Side chains at an antibody interface with a DUF2442 protein

The surface this antibody covers is a patch of short helices and loops beside a strand, where aromatic and aliphatic side chains lie among charged ones. It belongs to a bacterial DUF2442 domain-containing protein, and the binder is an Fv made of heavy and light variable domains.

The target sequence is: MNPRVKAVTPRDDYKLEITFTNGEVGLFDCSDLLSFGVFKEFQDIDYFKQARVENGTVVWPHEQDICPDTLYEDSQKIASPGHAERGSASDGQKARQRR

The starting antibody is: VH: QITLKESGPTLVKPTQTLTLTCTFSGFSLSDFISLDSWIRQPPGKALEWLASINHRSIKFYNPSLKSRLTVTKDTSKNQVVLTMTNMDPVDTATYYCARREGDDKEYWGQGTLVTVSS VL: DIQMTQSPSSLSTSVGDRVTITCRASQDIRYILAWYQQKPGKAPKLLIYDASKLSSGVASRFSGSGSGTDFTFTISSLQPEDVATYFCQQQYSPPFTFGQGTKLEIK

The two are predicted to dock like this:
Amino acid sequence: MNPRVKAVTPRDDYKLEITFTNGEVGLFDCSDLLSFGVFKEFQDIDYFKQARVENGTVVWPHEQDICPDTLYEDSQKIASPGHAERGSASDGQKARQRR
Amino acid sequence: QITLKESGPTLVKPTQTLTLTCTFSGFSLSDFISLDSWIRQPPGKALEWLASINHRSIKFYNPSLKSRLTVTKDTSKNQVVLTMTNMDPVDTATYYCARREGDDKEYWGQGTLVTVSS
Amino acid sequence: DIQMTQSPSSLSTSVGDRVTITCRASQDIRYILAWYQQKPGKAPKLLIYDASKLSSGVASRFSGSGSGTDFTFTISSLQPEDVATYFCQQQYSPPFTFGQGTKLEIK
């Protein structure tokens, strides 16, 4: 089971800096989400920065949320606890990223 | 050109769980950034958005139905699946899947009528 | 939830006439509004997105305008194939609510 979200810091560049329950820190990029329906509200950076943690995931005031497995698997890890967990988040991205 | 087709049961009993599958076929020139949605329409009534899942598998649910809905995506099968629990006769509707690619292209399935009979 | 109120609920006009349908949001939705056409027994078709932008392949007689809470959809010269029900949808904040529709008929 993937770790859940413990803390979130939304950034001015539309990235979420996320601390997970296992102590890892990840950077989740929202910048390619802004042009579609449910995420268009994020074009208002002040609204985007209202992201918060609820029930182990990231939510926004109008109830947009992001699956915590997606947050963990698709974030670029920039810090981790002092132990080596290899190969954790690779599986579902391979084919889509090639396009 | 993408085509979409909804499949699943057309008759369910109250309290049962509905599972609908949207199957995509064809070639899309701009399938990198997309949003897949489930929308329903009771006979003679307005459309109601249910759930969406995007190209990064980020999920969105209608808050009034969130406890009953699950949307998932299986890219190896070109399928998006909706599960809706505890069906009731008021959930009788035509259920559509739709894909928005970029901002300016949108494709819909032809819809499937699901009847929930007491 | 943001309510979308369309007017009129039905409209009957002649081929060649200009058609105007309005949609009012209960809260500011900026420009993030779509217009759909639905013919009986068919799925909706996206005509206009972001209040004023034409979807790919849609005829230029269709147009939209507005921002904030008040939006207008226009058919510049009604054609026989435009008989349908038209819906607005706000795409700004979930739930992404639809208007109740405007049924358009030819006299």
């Amino acid at each position: 089971m993937n770790p859940r979200v413990k803390a979130v810091t939304p950034r001015d560049d539309y990235k979420l800096e996320i601390t997970f329950t296992n102590g890892e820190v990840g950077l989740f990029d929202c910048s390619d989400l802004l042009s579609f329906g449910v995420f268009k509200e994020f074009q208002d950076i002040d609204y985007f920065k209202q992201a918060r943690v609820e029930n182990g995931t990231v939510v926004w005031p109008h109830e947009q949320d992001i699956c915590p497995d997606t947050l963990y698997e698709d974030s670029q890890k920039i810090a981790s606890p002092g132990h080596a967990e290899r190969g954790s988040a690779s599986d579902g991205q391979k084919a889509r990223q090639r396009r | 050109q993408i085509t979409l087709k909804e499949s699943g049961p057309t008759l369910v009993k109250p309290t049962q769980t509905l599972t609908l599958t949207c199957t995509f076929s064809g070639f899309s020139l701009s399938d990198f950034i997309s949003l897949d949605s489930w929308i329903r329409q009771p006979p003679g009534k307005a459309l109601e958005w249910l759930a969406s899942i995007n190209h990064r598998s980020i999920k969105f649910y209608n808050p009034s139905l969130k406890s009953r809905l699950t949307v998932t995506k299986d890219t190896s099968k070109n399928q998006v699946v909706l599960t809706m629990t505890n069906m009731d006769p008021v959930d009788t509707a035509t259920y559509y899947c739709a894909r928005r690619e970029g901002d300016d292209k949108e494709y819909w399935g032809q819809g499937t009528l699901v009847t929930v009979s007491s | 939830d943001i309510q979308m109120t369309q007017s009129p609920s039905s409209l009957s006009t002649s081929v060649g006439d200009r058609v105007t349908i309005t949609c009012r949001a209960s809260q500011d939705i900026r420009y993030i509004l779509a217009w759909y056409q639905q013919k009986p027994g068919k799925a909706p078709k996206l005509l206009i997105y972001d209040a004023s932008k034409l979807s790919s392949g849609v005829a230029s007689r269709f147009s939209g305008s507005g921002s904030g809470t008040d939006f207008t959809f226009t058919i510049s010269s009604l054609q026989p194939e435009d008989v349908a029900t038209y819906f607005c949808q706000q795409q700004y904040s979930p739930p992404f609510t639809f208007g109740q529709g405007t049924k358009l008929e030819i006299k």

All structures and outcomes here are computed predictions, and none has been confirmed by experiment. Numbering runs sequentially along each chain and follows no antibody scheme. Binder residues are marked heavy or light, and unmarked residues belong to the target. Each design makes its swaps on the template, meaning the best design so far.

What does heavy D31P + N54P + R56K do to the starting antibody? Predicted affinity falls, and the template stays. In CDR-H2, heavy R56 lies against F28, hydrogen bonds to the D29 backbone and forms a salt bridge with D32, while heavy D31 and heavy N54 make little or no contact. The new design has no reliable pose. Lysine may fail to replace arginine's broad bonding group, or the prolines may distort their loops.

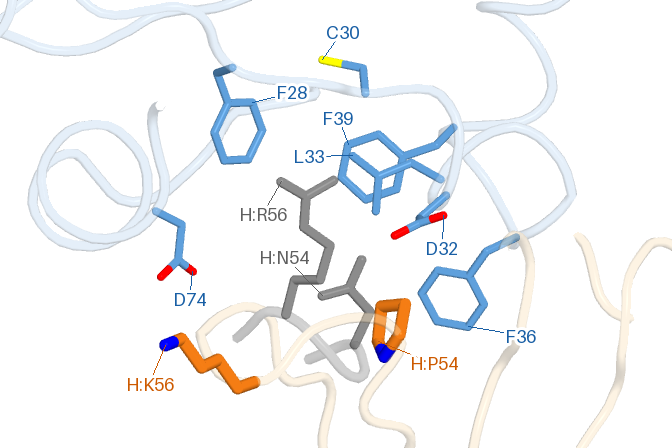
Heavy R56K and heavy N54P near target F28, D32, L33 and F39, with old side chains gray, new ones orange and target residues blue. In every panel, a dashed line is a polar contact in that particular model; some don't hold up in repeat predictions, and the text doesn't count them.

How about a leucine in each chain, heavy F60L + light P94L? Predicted affinity is lower, so neither is kept. Heavy F60 rests on V38, F39 and Q64, and light P94 also meets Q64. With the leucines, the antibody cannot be placed with confidence. Removing an aromatic ring while loosening a nearby loop may be more than this shared patch tolerates.

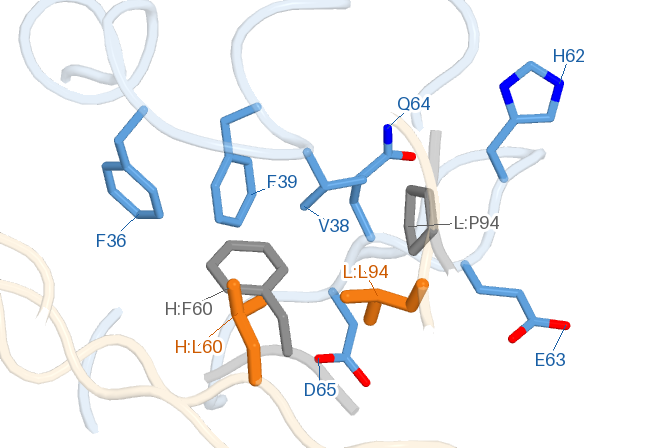
Heavy F60L and light P94L beside target V38, F39 and Q64.

What follows from heavy G102F + light Y92N? Predicted affinity is about the same, and the template stands. Heavy F102 only grazes F36, as the glycine did, and light N92 gives up most of the tyrosine's contact with E41. Light R30 gains hydrogen bonds to Q43 and the K40 backbone, perhaps offsetting the lost salt bridges from heavy K66 to D65 and heavy D103 to K40.

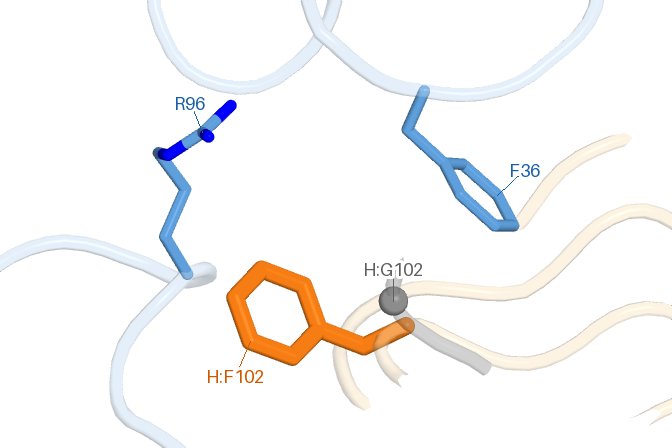
Heavy G102F with target F36 and R96.

Where does heavy F32Y + heavy I58V + light S93L lead? Predicted affinity falls, and the swaps are dropped. In the template, heavy I58 nestles among F28, L33, F39 and I66, light S93 hydrogen bonds to H62, and heavy F32 has no lasting contact. No dependable pose emerges for the new design. Valine may underfill the hydrophobic patch, and leucine may be too bulky beside H62.

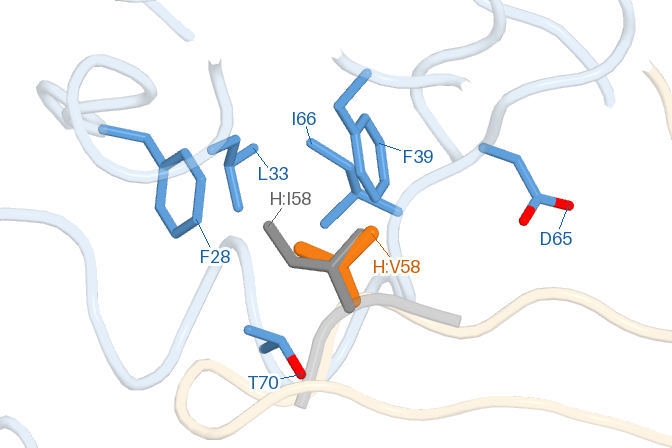
Heavy I58V among target F28, L33, F39 and I66.

What should we expect of heavy N54H + heavy F60L + light S93A? Predicted affinity hardly moves, so the template remains. Heavy H54 reaches L33, F36 and F39, a cluster the asparagine scarcely met. Elsewhere, heavy K66 pairs with E63 and heavy R100 meets F36. However, heavy L60 loses V38, and light A93 touches H62 without the serine's hydrogen bond. Gains and losses appear to cancel.

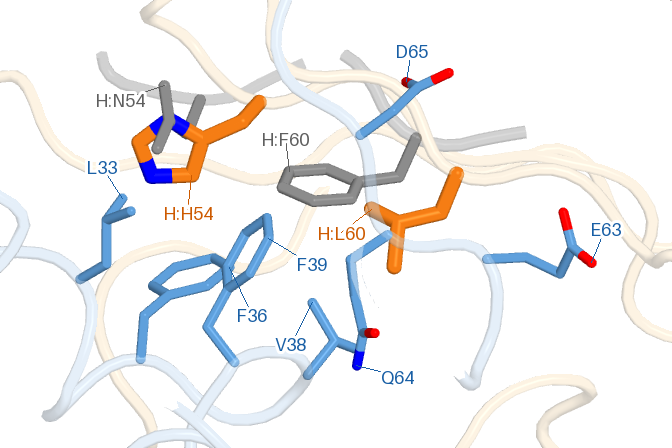
Heavy F60L and heavy N54H near target L33, F36, V38, F39 and Q64.

And if the combination is heavy N54H + F60L + G102P? Again predicted affinity is level, and nothing carries forward. Heavy H54 contacts F36 and F39, and heavy P102 adds packing against F36. Heavy L60 retains only Q64, and heavy D103 loses its salt bridge to K40. Since heavy F60L appears in both level designs, it is tolerated in some company.

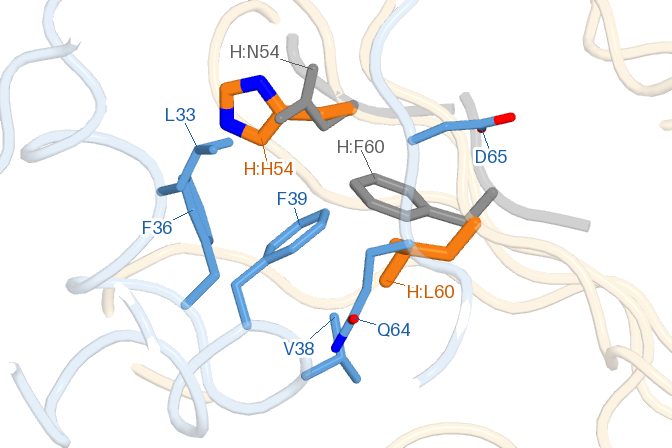
Heavy F60L and heavy N54H with target F36, V38, F39 and Q64.

What happens when aromatics are exchanged, in light Y31W + Y92F? Predicted affinity rises, and this becomes the template. In CDR-L1, light W31 trades the tyrosine's hydrogen bond to Q43 for packing against Q43 and D44, while light F92 stays on E41. The whole pose shifts: heavy H55 now hydrogen bonds to the D32 backbone and heavy D103 to S35, while heavy chain contacts with E63, D65 and I66 disappear. The broader indole ring may favor this new seating, though neither swap is tested alone.

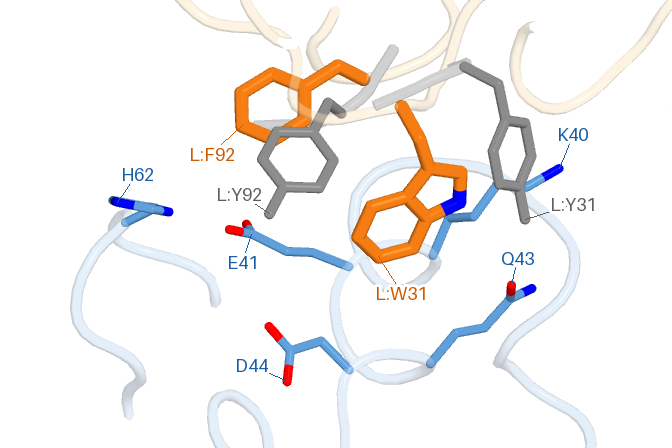
Light Y92F and light Y31W beside target E41, Q43, D44 and H62.

How does this template respond to heavy H55N + light I32E? Predicted affinity falls sharply, and both swaps are discarded. Heavy H55 lies against D32 and hydrogen bonds to its backbone and side chain, while light I32 leans on K40. The new pose is too uncertain to read. Asparagine may not reach as histidine does, and glutamate, although opposite in charge to K40, removes a nonpolar surface and brings an acid near E41.

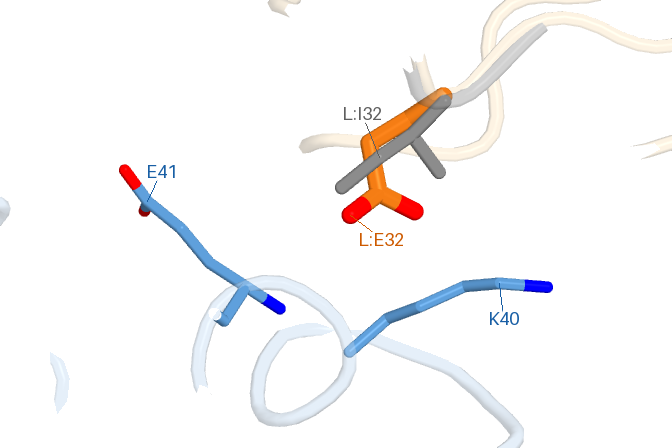
Light I32E laid onto the template's pose, with target K40 and E41.

What comes of heavy R56S + light R30G? Predicted affinity is far lower, leaving the template as it is. Both arginines face acidic patches: heavy R56 forms salt bridges with D32 and D74, and light R30 with E41 and D44. Serine and glycine offer neither the charge nor the reach. That is a likely cause, although there is no trustworthy pose to inspect.

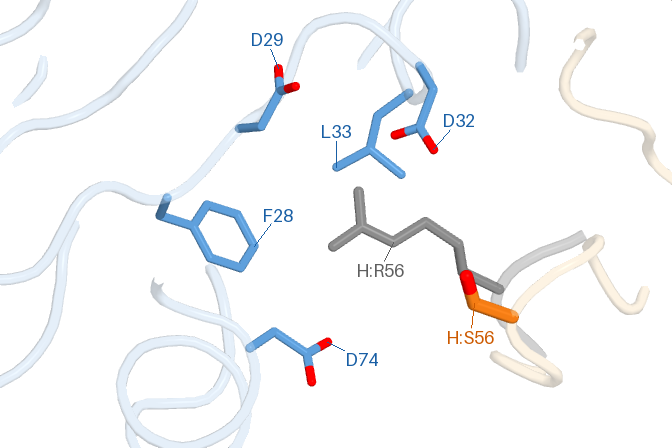
Heavy R56S laid onto the template's pose, near target D29, D32 and D74.

What does the single swap light Q91E do? Predicted affinity is higher, and the swap joins the template. The glutamine in CDR-L3 only brushes G37 and K40, whereas glutamate forms a salt bridge with K40. The side chains are nearly the same shape and nothing else is swapped, so the added charge is the natural explanation.

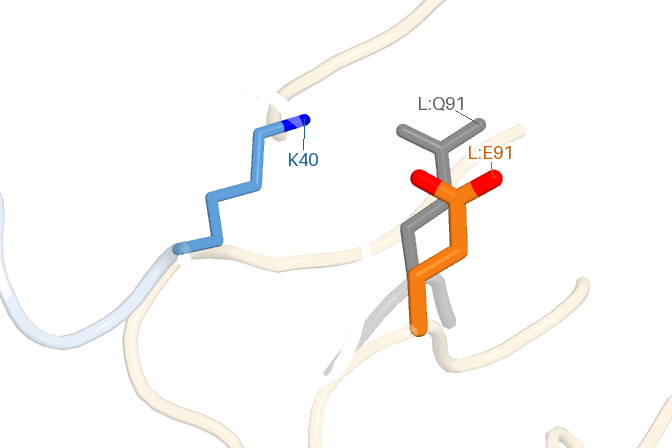
Light Q91E beside target K40.

How does heavy R100T + light F96E fare? Predicted affinity falls steeply, and the template is unchanged. Heavy R100 sits close to the like charge of K40, but it also lies against F36, and light F96 covers G37 and V38. The design yields no convincing pose. Threonine may be too short for F36, and burying glutamate against a nonpolar patch is probably costly.

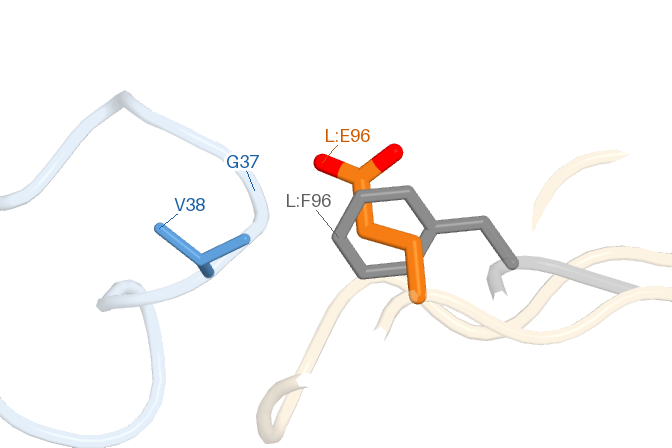
Light F96E with target G37 and V38.

What about heavy R56K + light I32V? Predicted affinity is much lower, and the pair is set aside. Heavy R56 holds the D29 backbone, D32 and L33, while light I32 spans K40 and E41. Where their replacements sit is uncertain. Lysine keeps the charge and valine stays nonpolar, so exact shape or bonding geometry seems to matter at one or both positions.

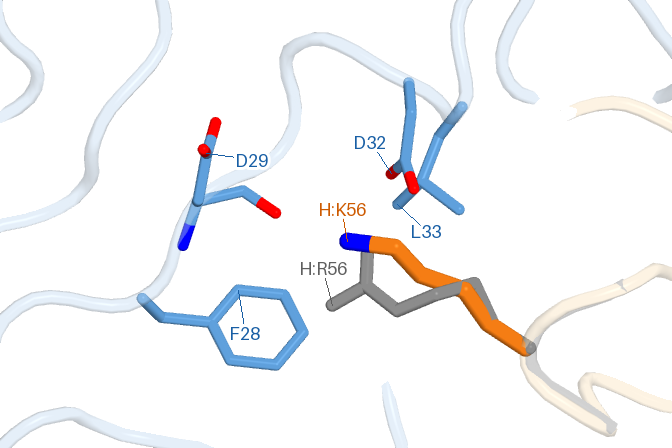
Heavy R56K laid onto the template's pose, near target F28, D29, D32 and L33.

Which way does heavy S57N + R100K go? Predicted affinity rises, and both swaps are kept. Heavy position 57 makes no lasting contact before or after. In CDR-H3, heavy K100 preserves the packing against F36 without the arginine's close approach to K40, and light R30 and light W31 gain contact with E41. Reduced repulsion is plausible, but an indirect effect of the asparagine cannot be excluded.

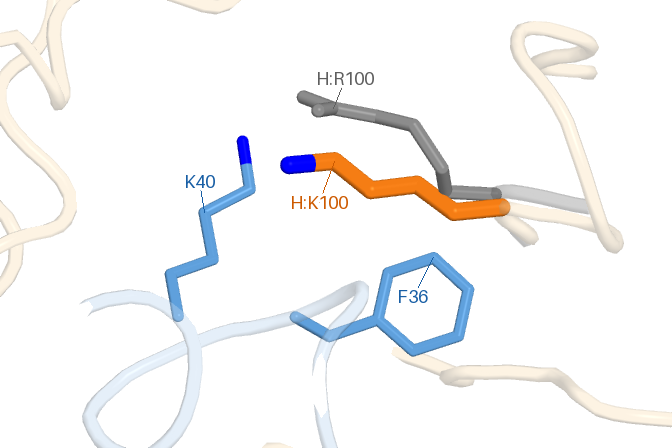
Heavy R100K with target F36 and K40.

What is the effect of heavy S34G + L35M in CDR-H1? Predicted affinity is higher, giving a new template. Heavy G34 only skims F36, as serine did, and heavy M35 rests on that ring, as leucine did. Heavy R56 actually loses some packing against D32. The contacts do not explain this gain, though more flexible residues might settle better around F36.

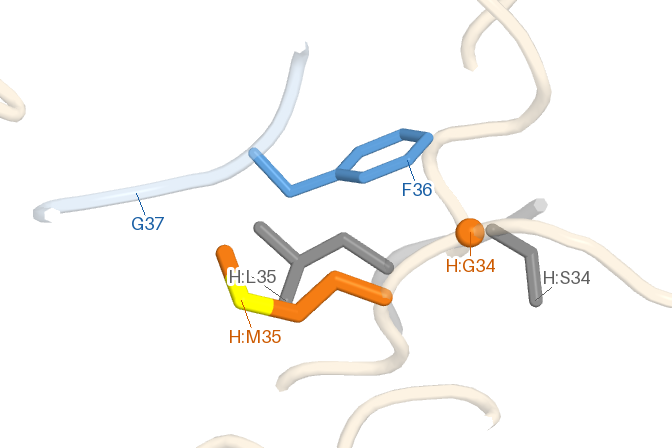
Heavy L35M and heavy S34G beside target F36 and G37.

What if CDR-L3 takes light S93G + P94L + F96Y? Predicted affinity rises, and all three enter the template. Light G93 remains at the fringe of V38, and light L94 takes over the proline's contact with it. Light Y96 covers G37 and V38 and adds a hydrogen bond to the V38 backbone, while light E91 loses its salt bridge to K40. The new hydroxyl may help, but the gain belongs to the set. Light P94L was earlier part of a losing pair, so that result was no verdict on the single swap.

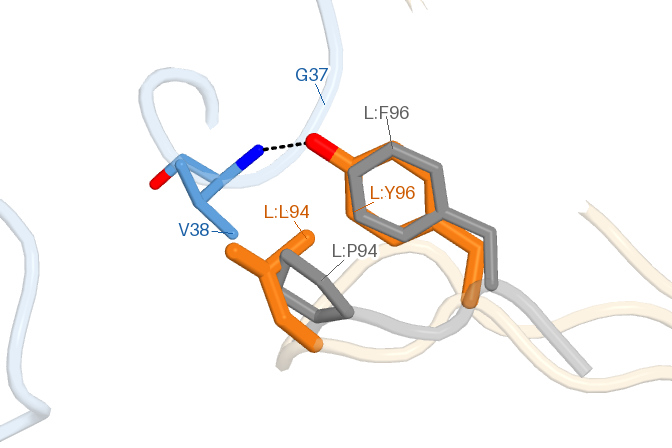
Light F96Y and light P94L next to target G37 and V38.

What does light R30S + I32W bring? Predicted affinity falls a long way, and the template holds. Light S30 makes no lasting contact where arginine formed salt bridges with E41 and D44. Light W32 keeps K40 but loses E41, and light W31 comes away from Q43. Light E91 regains its bridge to K40, which apparently cannot make up for the losses along this acidic edge.

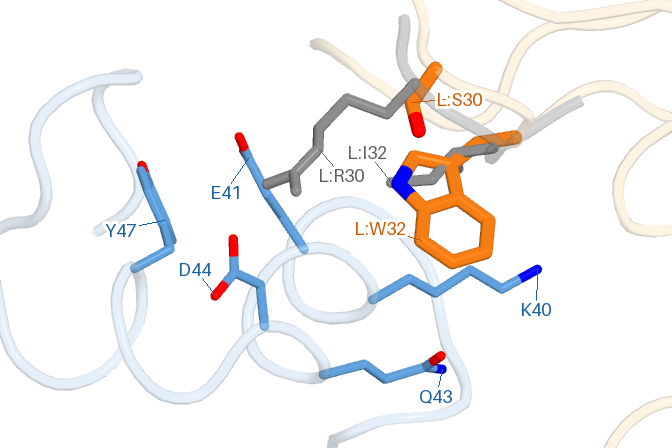
Light I32W and light R30S near target K40, E41, Q43, D44 and Y47.

The best design overall therefore carries heavy S34G + L35M + S57N + R100K and light Y31W + Q91E + Y92F + S93G + P94L + F96Y. Its predicted affinity is far higher than that of the starting antibody, and its interface is modelled with confidence.

Its sequence is: VH: QITLKESGPTLVKPTQTLTLTCTFSGFSLSDFIGMDSWIRQPPGKALEWLASINHRNIKFYNPSLKSRLTVTKDTSKNQVVLTMTNMDPVDTATYYCARKEGDDKEYWGQGTLVTVSS VL: DIQMTQSPSSLSTSVGDRVTITCRASQDIRWILAWYQQKPGKAPKLLIYDASKLSSGVASRFSGSGSGTDFTFTISSLQPEDVATYFCQQEFGLPYTFGQGTKLEIK

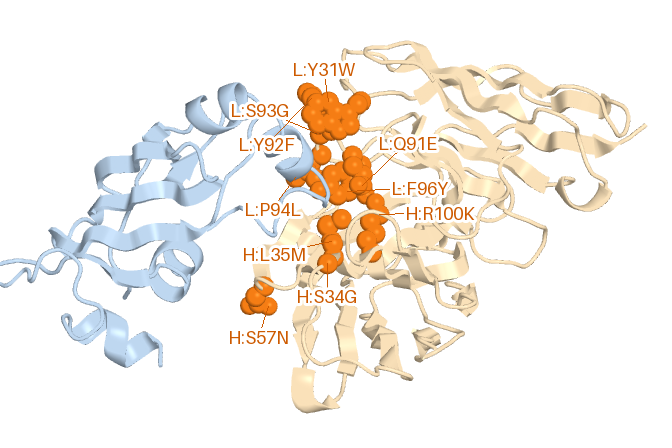
The whole final complex, with the target pale blue, the binder pale orange and side chains that differ from the start as orange spheres.

What, then, does this target want from a binder? The predictions favor nonpolar cover over L33, F36, V38 and F39. Heavy I33, heavy M35 and the long side chain of heavy K100 surround F36, while heavy I58 and heavy F60 share F39. Light L94 and light Y96 cover V38, with the tyrosine also bonding to its backbone.

On the acidic flanks, the predictions favor arginines: heavy R56 facing D32 and D74, supported by the hydrogen bonds of heavy H55, and light R30 facing E41 and D44. Around E41 they favor the rings of light W31 and light F92, with isoleucine at light 32. K40 is suited by nearby acids, light D50 and light E91, although only the former keeps its salt bridge in the best design.

The predictions disfavor designs that replace either flanking arginine, resize or charge light I32, or put an acid against G37 and V38. Each of those warnings comes from swaps made in combination, so the cost of any one alone remains an inference.